Interviewer: The target is a DUF2187 domain-containing protein from Lacticaseibacillus.

Target sequence: MDTQEIALGDKVTVKKNADVPLTFKGTVEKIYVNSALLTIDDFDSEDAVVVDDLKNKTVVNFKHIRKGGKPVTAPKPEEDEKK

Starting binder: EEEEEFKEIFDEFKEEEGFSDGGVIMFAINLVEEASSDKVSKEDAKEKFKFITFIYDYYKEKKLSSFQRRLLSKLSRKLKKLKKKRFN

Predicted complex (target, then binder):
């Protein structure tokens, strides 16, 4: 299975599941150890109330993030990246 | 002392990152999953557990939307599972 390393500014997709409350297209704003902060750029109008509640940003585990249809992986760890 | 550090980090999320209350709770849910990983030491998991507990305690008495209340309930359940998995 091909994977892609996640990077700041990447355009990604996320599909609704047990852990993620909506399907959306987003932009990577910040990268954590196993998850990323995403800006919600495009979403179904049915989800507008949830998106407003989240102020257009949410945190999603890498396993739920796809770039070019392929799962993302964490960038190579550097001590400076973790807080 | 530790609580003051947690508060400062929490405030940064809300002010600098523009996190909604739901966003902070989502971050906490993902942090529980991280702390549950075998790749994380018991000491690191304990630190994460304390911070997540701080977040939960902050919100448990707040006025929350229906969406946010569902997220907090999910956090509570995951936090209980983390405690049993790593600290029993």
């Amino acid at each position: 299975m091909d994977t892609q390393e996640i990077a700041l500014g990447d355009k990604v997709t996320v599909k609704k599941n047990a852990d993620v409350p909506l399907t959306f297209k987003g932009t990577v704003e910040k990268i954590y150890v196993n998850s990323a902060l995403l800006t919600i750029d495009d979403f179904d109008s049915e989800d507008a109330v949830v998106v407003d509640d989240l102020k257009n940003k949410t945190v999603v585990n890498f396993k739920h993030i796809r770039k070019g249809g392929k799962p993302v992986t964490a960038p190579k760890p550097e001590e400076d990246e973790k807080k | 002392e530790e609580e003051e550090e947690f508060k400062e980090i929490f405030d940064e999320f809300k002010e600098e990152e523009g996190f909604s209350d739901g966003g902070v709770i989502m971050f906490a849910i993902n942090l529980v999953e991280e702390a549950s990983s075998d790749k994380v030491s018991k000491e690191d998991a304990k630190e994460k557990f304390k911070f997540i507990t701080f977040i939960y305690d902050y919100y448990k008495e707040k006025k929350l939307s229906s969406f946010q209340r569902r997220l907090l309930s999910k956090l509570s359940r995951k936090l209980k599972k983390l405690k049993k998995k790593r600290f029993n």

Designer: All structures and binding effects here are computed predictions, not measurements.

Interviewer: The first candidate carries M26I and S76G. Binder M26 rests on target P21, while S76 has no steady contact. Can it out-bind the starting design?

Designer: Yes, it is predicted to, and becomes the current lead. I26 packs against target V20 and V59, and binder N30 rearranges its hydrogen bonds. Branched isoleucine may suit those valines, though its effect can't be separated from S76G.

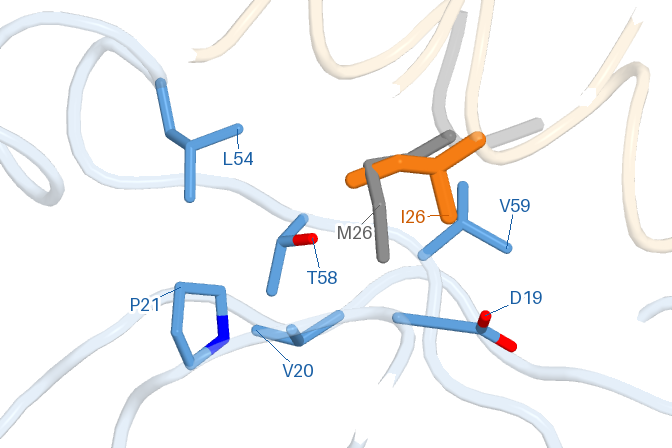
M26I near target V20, P21 and V59, with the old side chain gray, the new one orange and target residues blue. The close-ups each come from a single predicted structure, whose polar contacts are dashed; the discussion ignores those that don't recur across predictions.

Interviewer: What's the verdict on E5K with S20G? E5 makes no lasting contact; S20 packs on target L54 and K55 and hydrogen-bonds to L54's backbone.

Designer: Unfavourable, with much weaker predicted binding. G20 only grazes the target, and K5 stays clear. Losing serine's hydroxyl and loosening the loop are plausible causes.

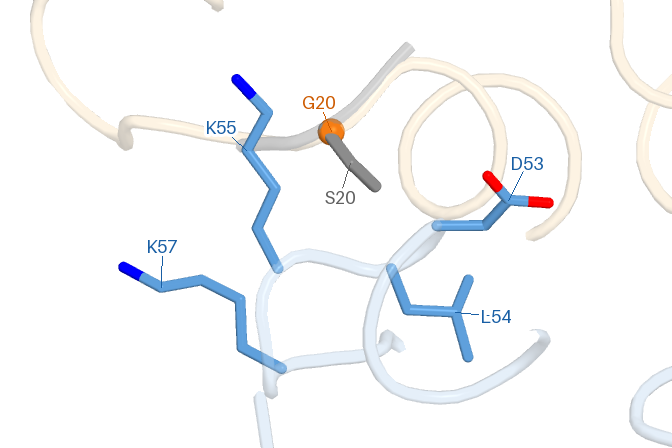
S20G beside target D53, L54 and K55.

Interviewer: Neither L31 nor V32 in the binder steadily touches the target. Do you estimate that L31V with V32A strengthens, weakens or preserves binding?

Designer: Weakens, by this estimate. Both stay off the interface, although binder E33 loses a hydrogen bond to target N61. Smaller side chains might support the helix less well.

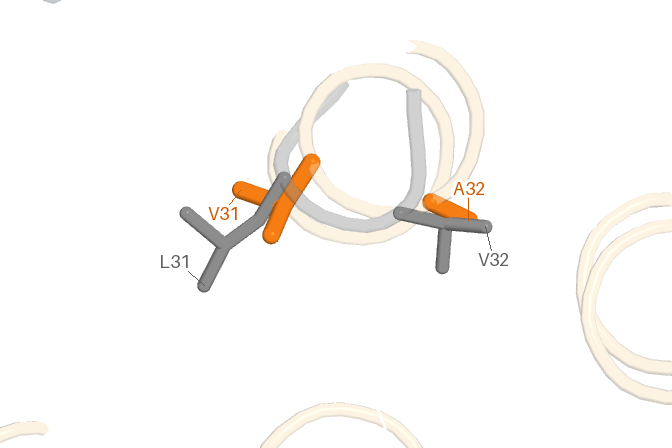
L31V and V32A, with no target residue close enough to draw.

Interviewer: Would S20G, S65T and F67L make the binder better? S20 holds target L54 and K55, S65 hydrogen-bonds to target D53, and F67 lies against target P21, V50, D53 and L54.

Designer: Probably not; it looks far worse. All three replacements merely brush the target. That suggests a weakened hold around target D53 and L54, without singling out one substitution.

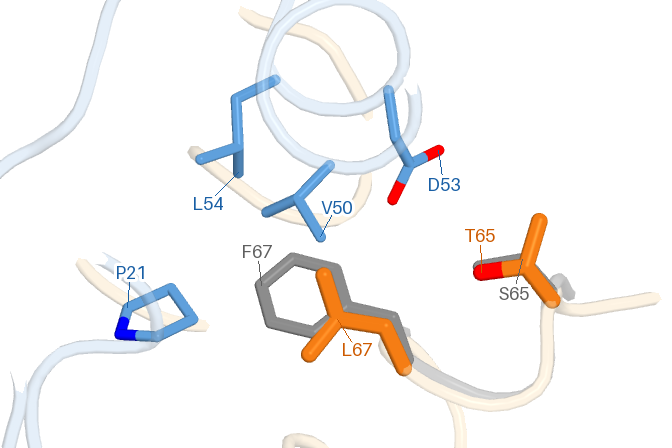
F67L and S65T near target P21, V50, D53 and L54.

Interviewer: Next are G23Q, E34Y and L71T. G23 skims target L54 and V59, E34 packs on target V33, and L71 grazes target D19. Can this out-bind the current lead?

Designer: No, it falls short in the prediction. Q23 hydrogen-bonds to the backbone of target L54 and K57, Y34 adds packing on target N34, and T71 loses touch. But binder E17 and S20 lose their bonds to that same backbone, so glutamine may just displace existing partners.

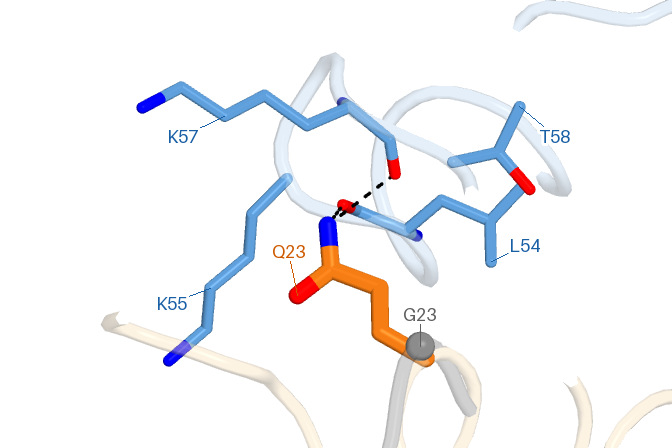
G23Q beside target L54, K55 and K57.

Interviewer: And the verdict on E17D, E34Q and S65T? E17 forms a salt bridge with target K30 and a backbone hydrogen bond to target K57. E34 touches target V33, and S65 bonds to target D53.

Designer: Favourable: predicted binding improves, and all three join the current lead. D17 keeps both links and also packs on K30. Q34 adds packing and a hydrogen bond with target N34, T65 retains the D53 bond, and binder F19 gains target Y32. The likely benefit is adding contacts while keeping the old ones.

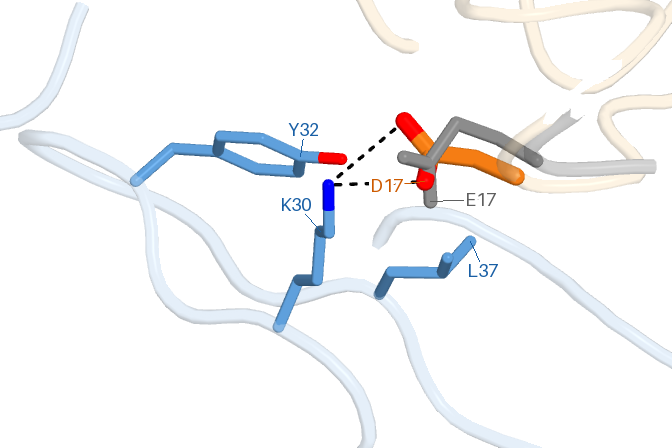
E17D near target K30, Y32 and L37.

Interviewer: E33 hydrogen-bonds to target N61 and pairs with target K63, while R70 hardly reaches target P21. What's your estimate for E33Q with R70Y?

Designer: Binding weakens, by this estimate. Q33 only skims its former partners, and Y70 makes no steady contact. A neutral amide cannot form the salt bridge, which may explain the drop.

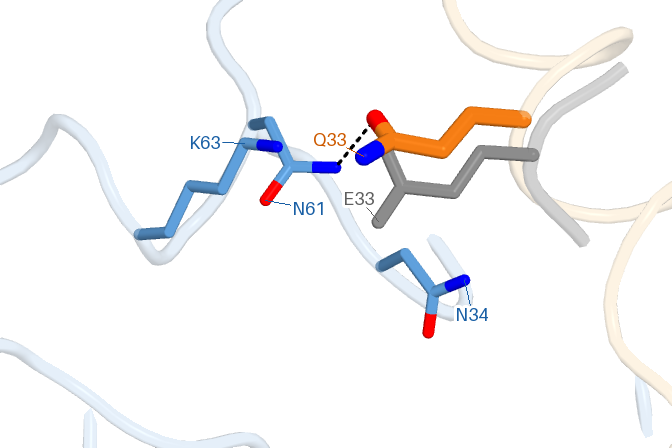
E33Q near target N34, N61 and K63.

Interviewer: Would F67I with K74N be better? F67 covers the patch around target P21 and L54. K74 forms a salt bridge with target D19 and bonds to target A18's backbone.

Designer: Probably not; it looks worse. I67 packs on target V49, V50 and D53 but leaves P21 and L54, and N74 keeps just a hydrogen bond to D19. Both the ring's reach and the charge pairing may be missed.

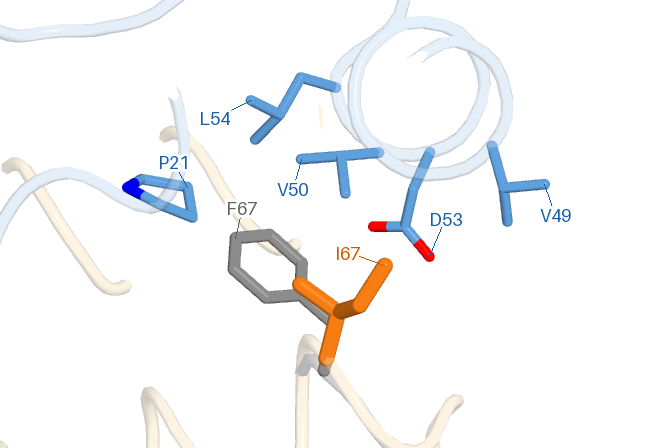
F67I among target P21, V49, V50, D53 and L54.

Interviewer: Can G23L with F27I out-bind the current lead? G23 sits lightly by target L54 and V59; F27 packs on target Y32 and V59.

Designer: No, it is predicted to fall far short. L23 lies on target K57, T58 and V59, I27 keeps only V59, and the binder shifts, costing D17 and F19 some of their contacts. As with glutamine, bulk at position 23 may crowd the interface.

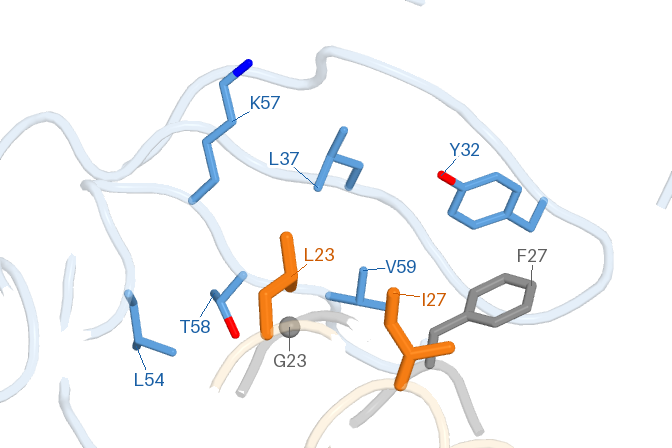
G23L and F27I near target Y32, K57, T58 and V59.

Interviewer: What about S20Q with F67D? Both original residues touch target L54, with F67 also covering target P21, V50 and D53.

Designer: Unfavourable, with far weaker predicted binding. No reliable bound arrangement emerges, so new contacts can't be assigned. Aspartate would put charge against a largely nonpolar patch beside acidic D53, and glutamine may not fit serine's space.

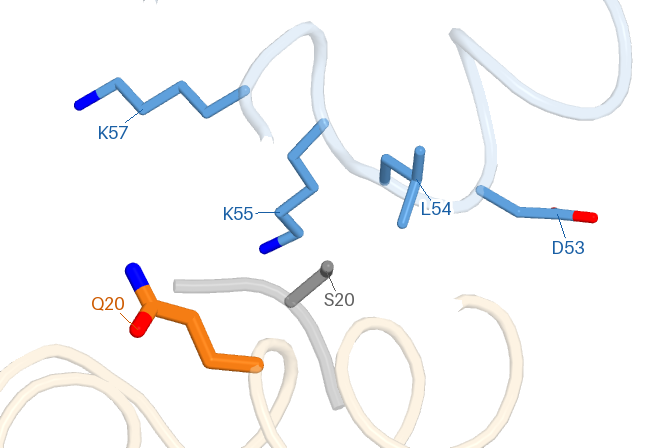
S20Q near target D53, L54 and K55.

Interviewer: Does F27E with R70K strengthen, weaken or preserve binding? F27 rests on target Y32 and V59, and R70 grazes target P21.

Designer: Weakens, by this estimate. E27 hydrogen-bonds to target S35 and still meets V59, but loses Y32; K70 has no lasting contact. A polar bond apparently doesn't replace aromatic packing here.

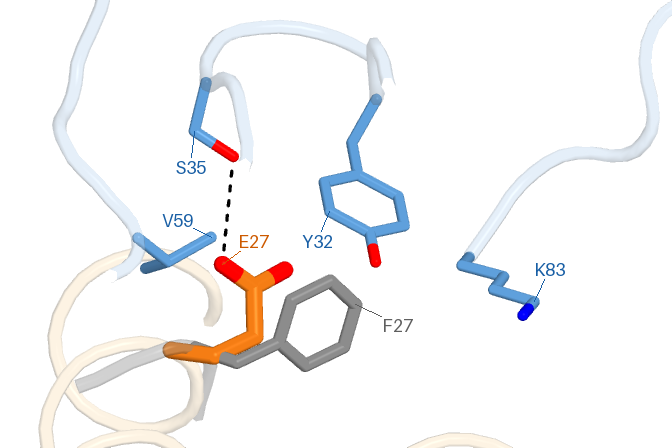
F27E near target Y32, S35 and V59.

Interviewer: Would F67Y with K74E help? F67 occupies the patch around target P21, and K74 holds target A18 and D19.

Designer: Probably not; it looks worse. Y67 keeps most of the packing and bonds to D19's backbone, though it loses target D53. E74 puts negative charge beside D19. That repulsion is the likelier cause, so tyrosine's own effect remains open.

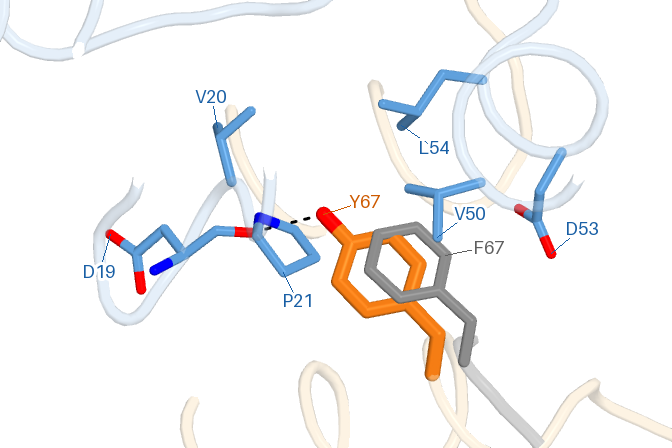
F67Y near target D19, P21, V50 and L54.

Interviewer: Now N30E with R70E. N30 packs on target S35 and hydrogen-bonds with target N34 and N61, while R70 skims target P21. Can it out-bind the current lead?

Designer: No, the prediction has it falling short. E30 engages only N61, E70 has no steady partner, and binder I26, E33 and Q34 lose contacts. A longer, charged side chain may disturb this polar network.

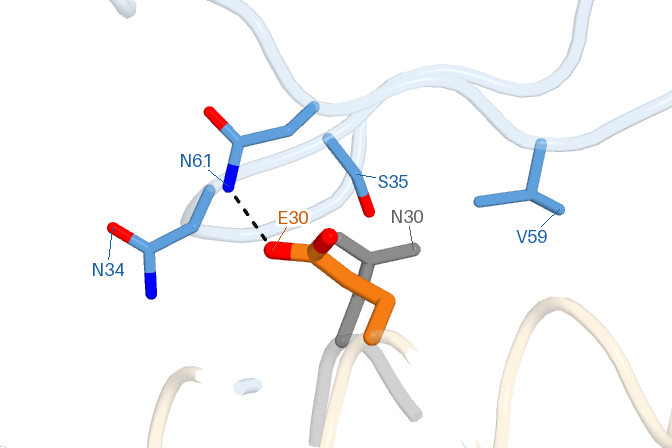
N30E near target N34, S35 and N61.

Interviewer: What's the verdict on D17N, I26L and E33T? D17 holds target K30 and K57, I26 packs on target V20 and V59, and E33 links to target N61 and K63.

Designer: Unfavourable, with much weaker predicted binding. N17 hydrogen-bonds to K30 and target Y32, but the salt bridge and K57 bond disappear. L26 and T33 make only glancing contact. Losing charge pairing and snug packing together probably accounts for it.

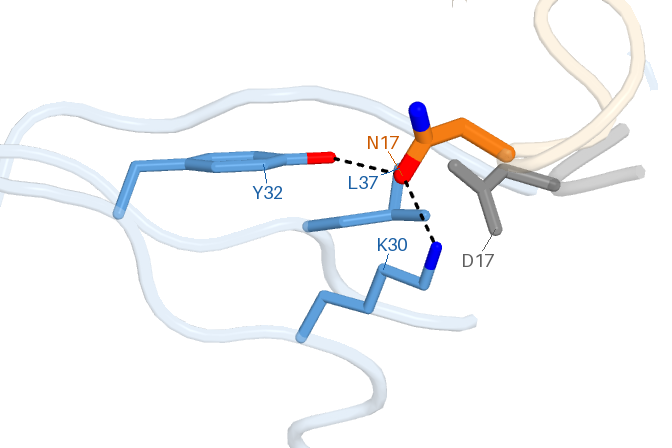
D17N near target K30, Y32 and L37.

Interviewer: Your estimate for F19K, I29T and L71F? F19 lies on target Y32, L37 and V59; I29 and L71 just brush target D19.

Designer: Binding weakens greatly, by this estimate. K19 trades that packing for a hydrogen bond to Y32, T29 loses touch, and F71 settles against D19. Charged lysine seems a poor match for the nonpolar surface phenylalanine covered.

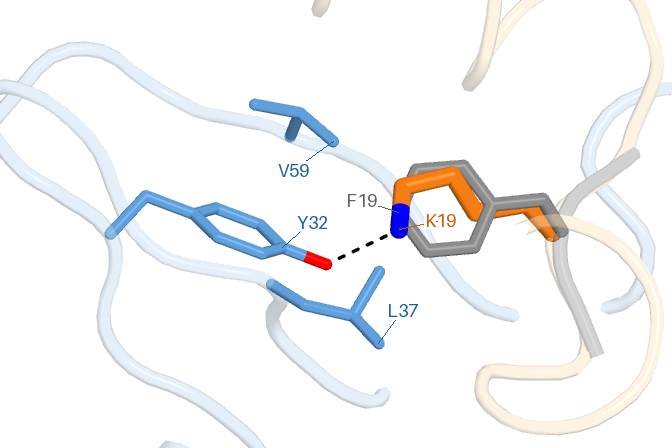
F19K near target Y32, L37 and V59.

Interviewer: Would D17L, S20V and T65K improve the binder? The existing residues make polar links to target K30 and K57, L54, and D53, respectively.

Designer: Probably not; it looks far worse, and the binder finds no dependable placement. Leucine and valine lack the polar groups of the side chains they replace, and lysine is much longer than threonine, so several anchors may fail together.

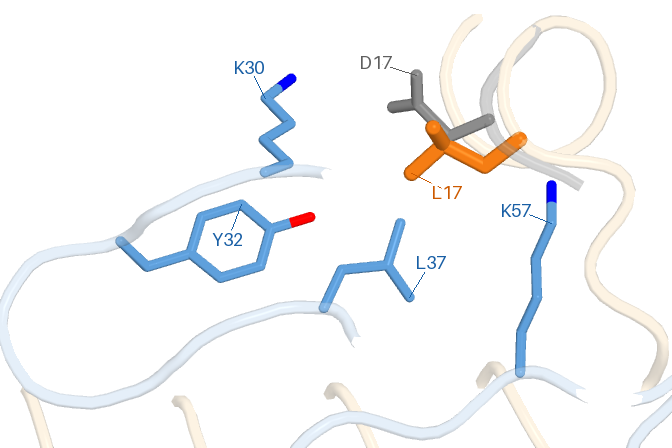
D17L near target K30, Y32 and K57.

Interviewer: Can F10Y with L31V out-bind the current lead? Neither F10 nor L31 has a steady target contact.

Designer: Yes, it is predicted to, and it takes the lead. Neither replacement engages the target, so contacts don't explain the gain. The earlier L31V candidate may have suffered from V32A, though its background also differed.

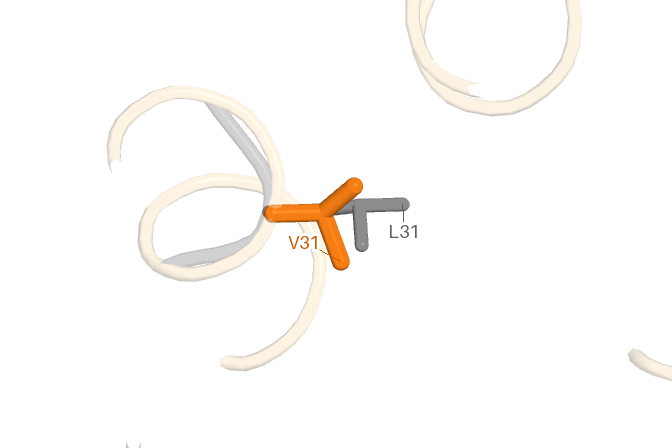
L31V, with no target residue close enough to draw.

Interviewer: Which design is best overall?

Designer: That last one, predicted to bind far better than the start, with a confidently modelled interface. It carries F10Y, E17D, M26I, L31V, E34Q, S65T and S76G.

Final binder: EEEEEFKEIYDEFKEEDGFSDGGVIIFAINVVEQASSDKVSKEDAKEKFKFITFIYDYYKEKKLTSFQRRLLSKLGRKLKKLKKKRFN

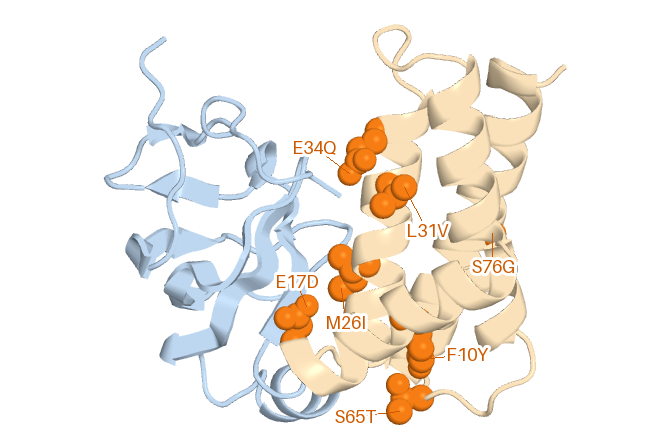
The final complex, with the target pale blue, the binder pale orange and side chains that differ from the start as orange spheres.

Interviewer: What does this target want from a binder?

Designer: Substitutions came in groups, so individual roles are inferred. The predictions favor aromatic rings at binder positions 19 and 27 against target Y32 and V59, isoleucine at 26 against target V20 and V59, and phenylalanine at 67 across target P21, V50 and L54.

They also favor complementary charges: binder D17 with target K30, binder E33 with target K63, and binder K74 with target D19. Small polar side chains suit positions 20 and 65, by target L54 and D53, while amides at 30 and 34 suit the surface around target N34.

Avoid bulk at binder position 23, replacing S20, putting charge in place of the aromatic rings, and neutralizing or reversing the salt-bridge partners.